Biochemist: What are the two sequences?

Structural biologist: The target is a YARHG domain-containing protein from Phyllobacteriaceae, possibly just one domain of it: MNQFTKANLRQLSCENLWYVRNSIFAENGYCFRTKRAQSYFDNAGCWVSDQAQVKLSLIERQNVGSIVQVEGERGCPK

The starting design is a 90-residue minibinder: DNSGKPPRLRVAIYAVEIARSMAKSLIAAGAGVPEGSFDVNLFIIKYFASRTGSEEFKRVAKRFVKAHERKDAREMLKALEELLEIALAL

Structure prediction before any mutation:
């Protein structure tokens, strides 16, 4: 995946920002625990139950960080 | 409008709507497609395309990706308008 620009991220809704951030974890095997997350992601084939143990590439870590920053700037619900 | 749709579909519709608005703005300004300006929208659209049962959405999403690779904002807009129509009917 490419490194996202904050200019592009700032065009998105809070729901889209949350979705993209969690999609990165989903693609790396995270098993979601909340009902909200399970309504977007099905956990099929997931294998990591602890979010801190999910292995992200450098670009993925940078993208998560940028998304979190834009979510913070906008006051998106956690 | 989106209230009865599955959350994954709702997210895709919004990403398409935003991308359509951005493409319209670029065309109106006579501007090119800046590098990276659609990357997040592409991510969401591709992710939905990979998981949807709609073959029509998959085909038009591929056209959108190809148009973006060519930096062709008019073909991007055409594909995005079709994607929106397809997604709203799902």
């Amino acid at each position: 995946m490419n490194q996202f620009t904050k200019a592009n991220l700032r065009q998105l809704s809070c729901e889209n920002l949350w979705y993209v951030r969690n999609s990165i974890f989903a693609e790396n095997g995270y098993c979601f625990r909340t009902k909200r997350a399970q309504s977007y992601f099905d956990n099929a084939g997931c294998w990591v139950s602890d979010q801190a143990q999910v292995k992200l590439s450098l670009i993925e870590r940078q993208n998560v960080g940028s998304i979190v920053q834009v979510e913070g700037e906008r006051g998106c619900p956690k | 409008d989106n209230s009865g749709k599955p959350p994954r579909l709702r997210v895709a519709i919004y990403a398409v709507e935003i991308a359509r608005s951005m493409a319209k703005s670029l065309i109106a300004a006579g501007a090119g497609v800046p590098e990276g300006s659609f990357d997040v929208n592409l991510f969401i659209i591709k992710y939905f395309a990979s998981r949807t049962g709609s073959e029509e959405f998959k085909r038009v999403a591929k056209r959108f990706v190809k148009a973006h690779e060519r930096k062709d904002a008019r073909e991007m807009l055409k594909a995005l308008e079709e994607l929106l129509e397809i997604a709203l009917a799902l």

Biochemist: Where do they meet?

Structural biologist: The binder's helix 2 sets Val40, Phe43 and Ile44 against a largely nonpolar target patch that includes Phe4, Leu9, Leu12, Tyr19 and Val20. Helix 1 runs past the target's Gln11, Glu15 and Tyr40. Both the structures and the binding effects are computed, so they may be mistaken.

Biochemist: With the starting design as our template, what does N41L do?

Structural biologist: It is predicted to be harmless, with no real gain, so the template stays. Asn41 in helix 2 hydrogen-bonds to the target's Asn8. Leucine cannot, and only grazes the target's Leu12. The binder's Asp39 also loses its backbone bond to Asn8, though new packing elsewhere may compensate.

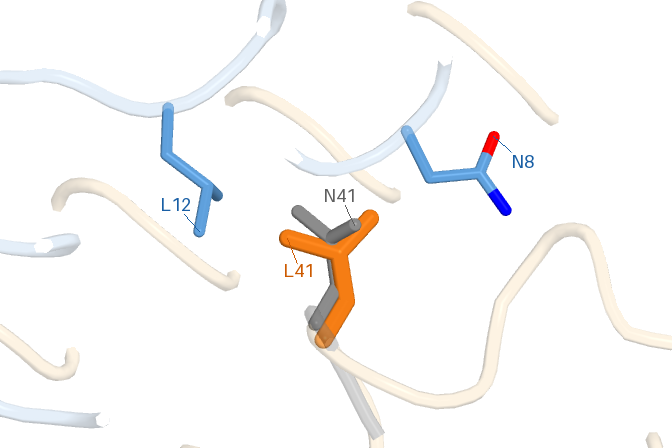
N41L beside the target's Asn8 and Leu12, with the old side chain gray, the new one orange and target residues blue. Only one of the repeated predictions is pictured each time, with dashes for its possible hydrogen bonds; the discussion ignores those that don't recur across predictions.

Biochemist: And R10Y, in helix 1?

Structural biologist: The modelled interface improves, and this mutant becomes the template. Arg10 has a salt bridge to the target's Glu15 and a hydrogen bond to its Tyr40, whereas tyrosine finds no lasting partner. The binder's Val11 shifts its packing from Glu15 to Asn16, but the contacts don't explain the gain.

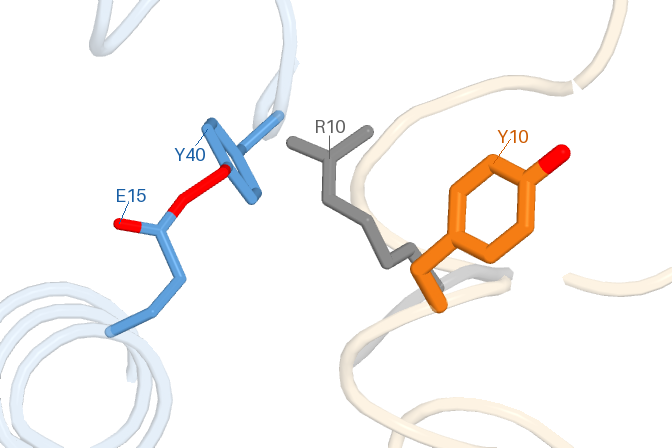
R10Y with the target's Glu15 and Tyr40.

Biochemist: What about A15G/S37G?

Structural biologist: The pair is computed to be unfavorable. Position 15 brushes the target's Asn16 either way, and position 37 keeps its backbone bond to the target's Asn8. Glycines may loosen the two helices, but neither substitution can be singled out.

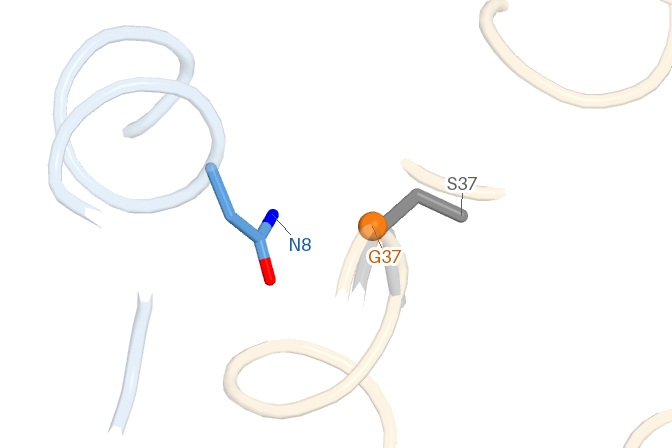
S37G with the target's Asn8.

Biochemist: How does Y14G fare?

Structural biologist: It is predicted to destabilize the complex. Tyr14 in helix 1 rests against the target's Ser13, while glycine makes only glancing contact with Asn16. The binder's Arg51 also loses its salt bridge to the target's Asp42. Lost packing and a more flexible helix could both contribute.

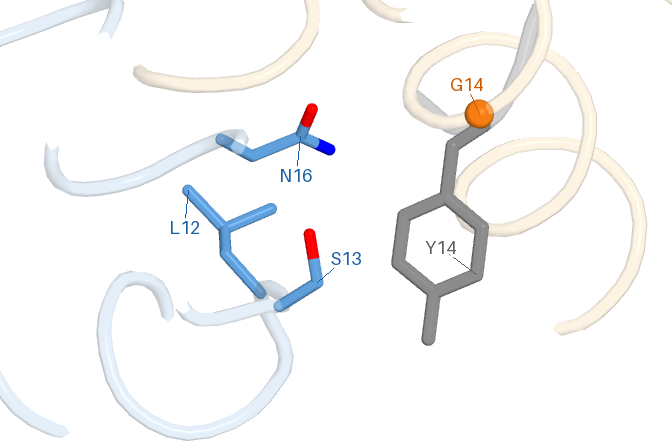
Y14G with the target's Leu12, Ser13 and Asn16.

Biochemist: What happens with V40P?

Structural biologist: The modelled interface deteriorates sharply, and the binder can no longer be placed reliably. Val40 nestles among the target's Phe4, Asn8, Leu9, Leu12 and Val20, and its backbone hydrogen-bonds to Asn8. Proline has no amide hydrogen to donate and probably distorts this snug fit.

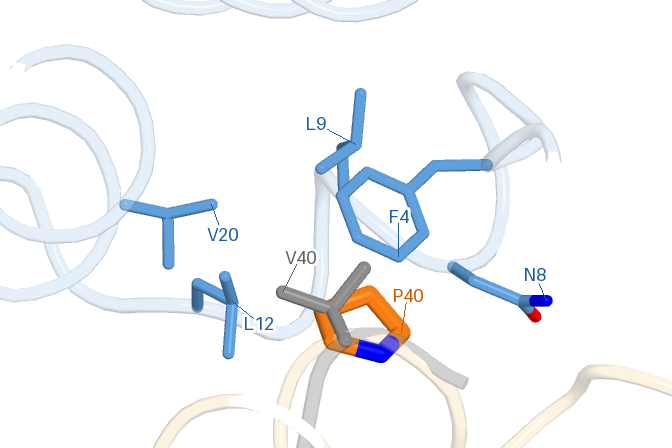
V40P with the target's Phe4, Asn8, Leu9, Leu12 and Val20.

Biochemist: And V40Y/F43V?

Structural biologist: That is predicted to be very harmful, leaving no trustworthy binding mode. Tyrosine may be too large for Val40's pocket, while valine at 43 may be too short to cover the target's Met1, Phe4, Val20 and Ser23 as phenylalanine does. Their effects can't be separated.

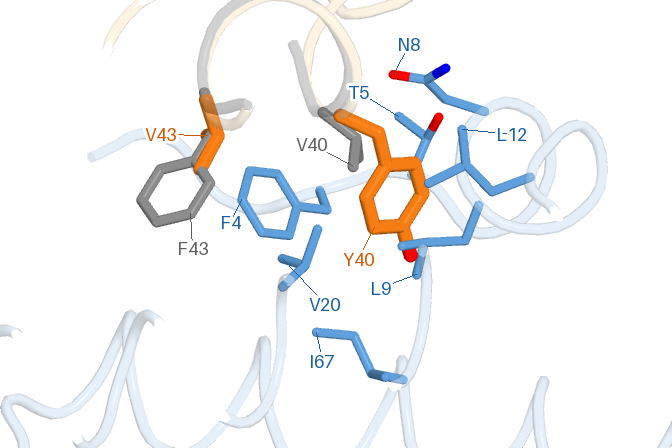
V40Y/F43V laid onto the template's pose, with target residues including Phe4, Leu9, Leu12 and Val20.

Biochemist: What does R8I do in helix 1?

Structural biologist: It is computed to be strongly unfavorable. Both side chains lie against the target's Tyr19, and the only contact lost is the distant salt bridge from the binder's Arg51 to Asp42. Arginine's reach or charge may matter, but the contacts don't account for so large an effect.

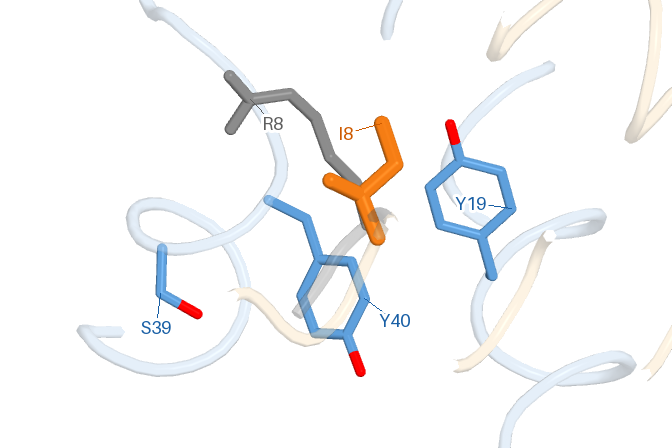
R8I with the target's Tyr19, Ser39 and Tyr40.

Biochemist: What about N41L on the template carrying Tyr10?

Structural biologist: Here it is predicted to be harmful. Leucine again gives up the hydrogen bond to the target's Asn8, and now the binder's Asp39 and Val40 both lose their backbone bonds to it. Asn41 seems to support this polar network, with the cost of replacing it depending on the background.

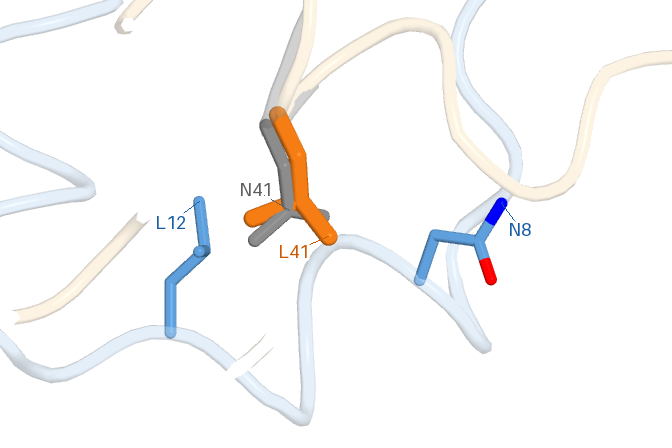
N41L with the target's Asn8 and Leu12.

Biochemist: And F38T/R51V, both in helix 2?

Structural biologist: Together they are predicted to destabilize the complex severely. Position 38 hardly meets the target's Asn8 with either residue, while valine cannot replace Arg51's salt bridge to Asp42. The binder's Tyr14, Asp39 and Ile44 also lose some packing. Two beta-branched residues might strain the helix, but I can't apportion the damage.

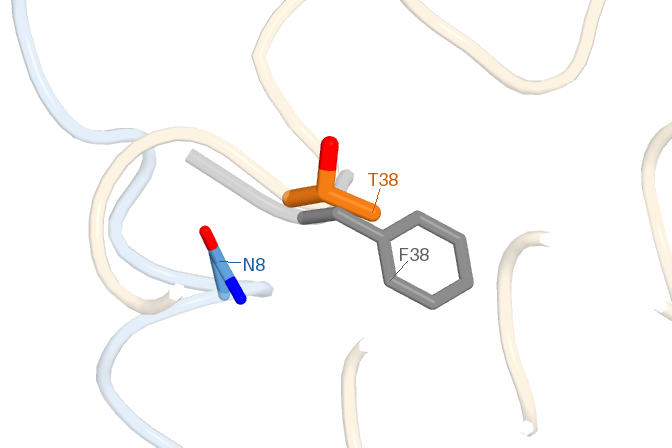
F38T with the target's Asn8.

Biochemist: How does Y47N come out?

Structural biologist: The modelled interface improves greatly, making this the template. Tyr47 in helix 2 presses against the target's Tyr19, Ser23, Glu27 and Phe41, whereas asparagine only skims the first three. The binder's Tyr14 gains packing with Leu12, and Arg51's salt bridge disappears. Perhaps the ring crowds this partly polar edge, and a smaller polar residue lets the binder settle.

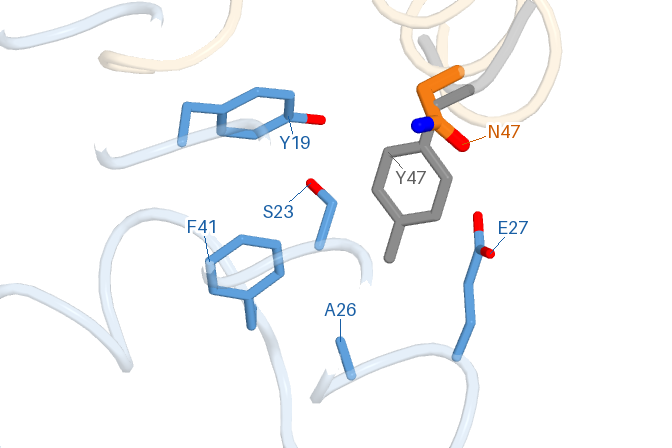
Y47N with the target's Tyr19, Ser23, Ala26, Glu27 and Phe41.

Biochemist: Then what about N47Y/R51K?

Structural biologist: This mutant is computed to be highly unfavorable. Tyrosine regains its old contacts, the binder's Phe43 loses the target's Glu27, and lysine drops Arg51's faint contact with Tyr40 and Asp42. Given Y47N alone, the returning ring is the likelier cause, though lysine may contribute.

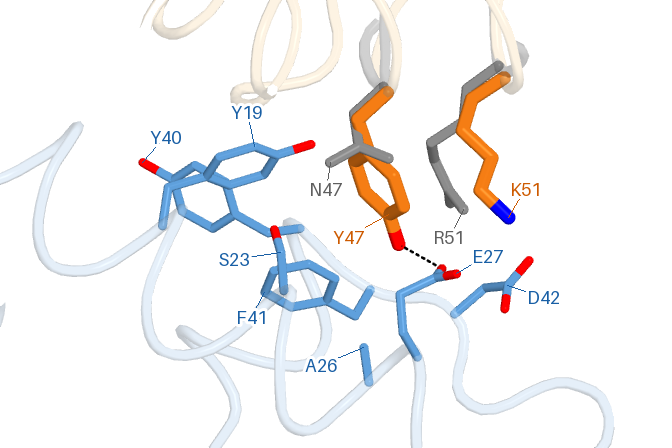
N47Y/R51K with target residues including Tyr19, Glu27, Phe41 and Asp42.

Biochemist: What does F48Y do?

Structural biologist: It is predicted to be very harmful. Neither ring at this helix 2 position stays in contact with the target, yet in helix 1, Pro7 loses the target's Ser39 and Val11 its Asn16. The added hydroxyl might disturb the binder's own packing, an indirect explanation at best.

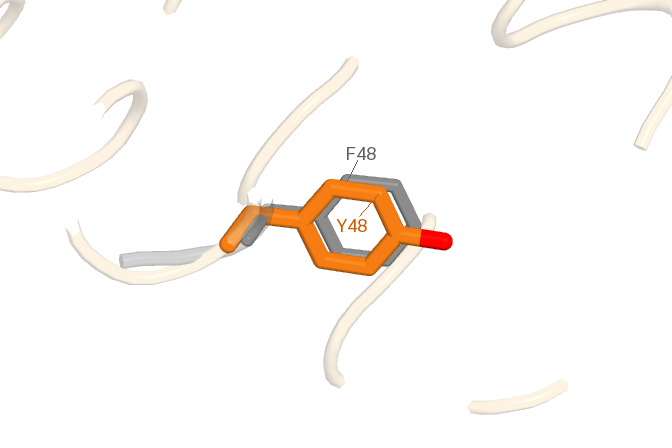
F48Y, with no target residue close enough to be drawn.

Biochemist: And M22Q/I44G?

Structural biologist: The modelled interface deteriorates drastically, with no dependable placement of the binder. Met22 in helix 1 is only lightly in touch with the target's Asn8 and Gln11, while Ile44 packs against its Asn16 and Val20. I suspect the gap left by glycine, but neither substitution is seen alone.

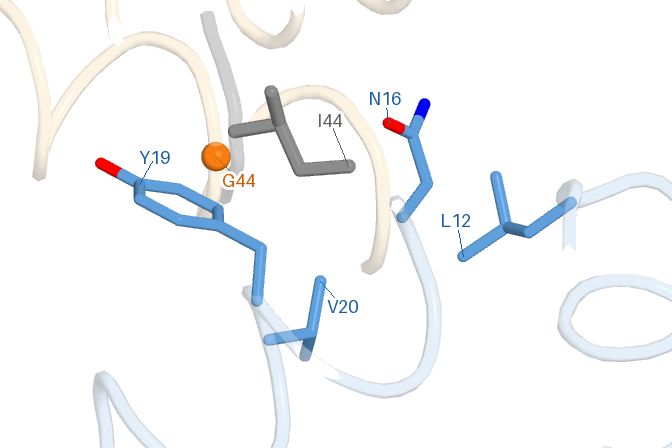
I44G with the target's Leu12, Asn16, Tyr19 and Val20.

Biochemist: What about V40D?

Structural biologist: It is predicted to destabilize the complex greatly, and no convincing arrangement emerges. Aspartate is near valine's size but would bury a charge among the target's Phe4, Leu9, Leu12 and Val20. Taken with the proline and tyrosine mutants, this suggests the pocket is particular about both shape and polarity.

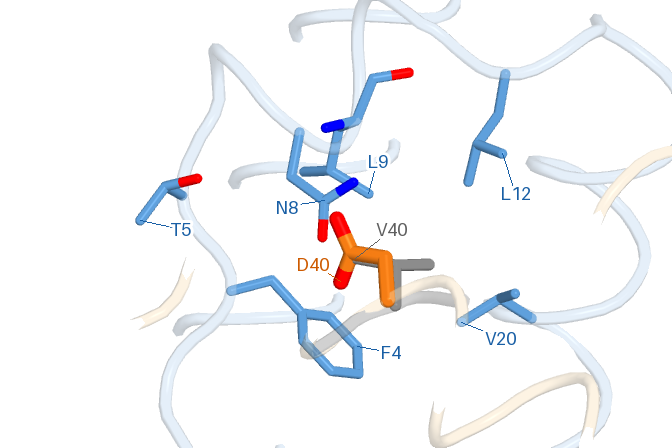
V40D laid onto the template's pose, with target residues including Phe4, Leu9, Leu12 and Val20.

Biochemist: How does V11F fare?

Structural biologist: The substitution is computed to be strongly unfavorable. Val11 in helix 1 sits against the target's Asn16 and Tyr19. Phenylalanine also reaches Glu15 and Tyr40, but the binder's Tyr14 loses Leu12. The ring may wedge the helix out of position, so more contact need not mean a better fit.

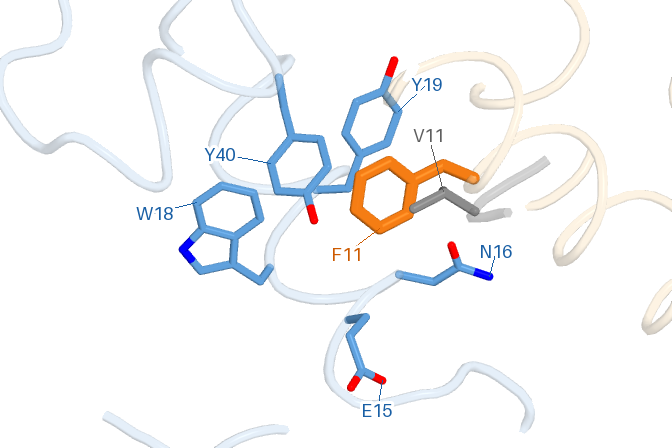
V11F with the target's Glu15, Asn16, Trp18, Tyr19 and Tyr40.

Biochemist: And Y10R/Y14K?

Structural biologist: This is predicted to be helpful, and both substitutions enter the template. Arg10 recovers its salt bridge to the target's Glu15 and hydrogen bond to Tyr40. Lys14 keeps Tyr14's contact with Asn16 but gives up Leu12 and Ser13, and the binder's Val11 gains a backbone bond to Asn16. Since R10Y is favorable in the earlier background, arginine's value may depend on its surroundings; neither substitution earns sole credit.

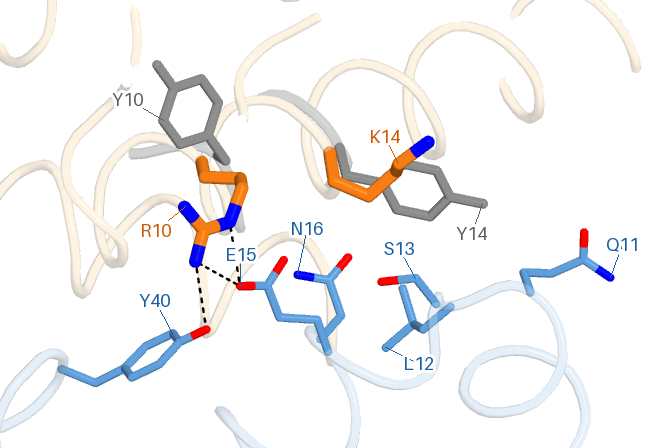
Y10R/Y14K with target residues including Leu12, Ser13, Glu15, Asn16 and Tyr40.

Biochemist: What happens with F38L?

Structural biologist: The modelled interface is essentially unchanged, so the template keeps Phe38. Leucine gains a backbone bond to the target's Asn8, while the binder's Ser37 loses its own and Asp39 loses its bond to the target's Asn2. These changes may roughly cancel.

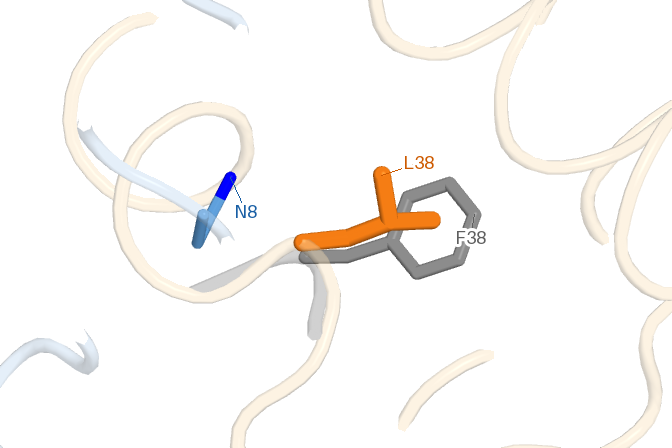
F38L with the target's Asn8.

Biochemist: And I18F/M22R, in helix 1?

Structural biologist: The pair is predicted to be harmful. Phenylalanine shifts position 18 from the target's Gln11 and Leu12 to Leu12 and Ser13, and arginine adds a hydrogen bond to Gln11. However, the binder's Val11 and Lys14 lose their contacts with Asn16, and Asn47 its packing with Tyr19. The bulkier pair may displace the helix.

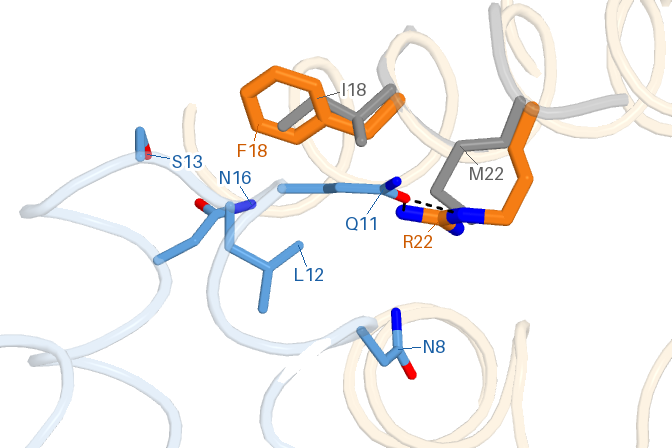
I18F/M22R with the target's Asn8, Gln11, Leu12, Ser13 and Asn16.

Biochemist: Which design is best overall?

Structural biologist: The one carrying Y14K/Y47N relative to the start, with Arg10 restored: DNSGKPPRLRVAIKAVEIARSMAKSLIAAGAGVPEGSFDVNLFIIKNFASRTGSEEFKRVAKRFVKAHERKDAREMLKALEELLEIALAL

Its modelled interface is confident and greatly improved over the starting one. Asn47 now hydrogen-bonds to the target's Tyr19 and packs against it.

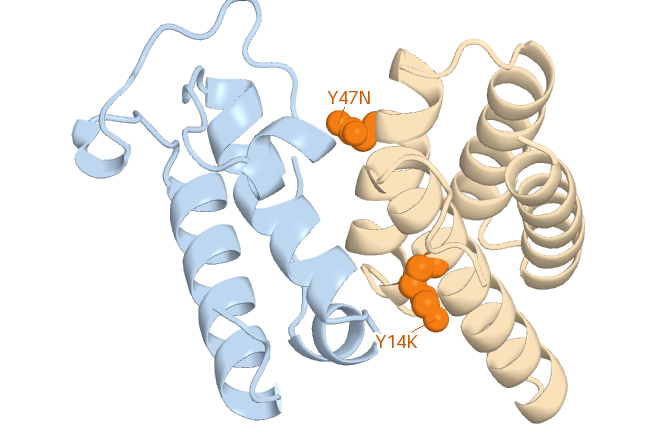
The final complex, with the target pale blue, the binder pale orange and side chains differing from the start as orange spheres.

Biochemist: So what does this target want from a binder?

Structural biologist: The predictions favor a nonpolar core on helix 2: compact Val40 in the pocket, flanked by Phe43 and Ile44, though the evidence for those two comes from double mutants. Asn41 and the nearby backbone hydrogen-bond to the target's Asn8, and position 47 does best with small, polar asparagine. On helix 1, they favor Arg8, a small Val11, and Arg10 facing the target's Glu15 when paired with Lys14, with Ile18 and Met22 left in place.

They disfavor proline or a negative charge at 40, bulky rings at 11 and 47, glycines in these helices, and tyrosine in place of Phe48, even though that position lies off the interface.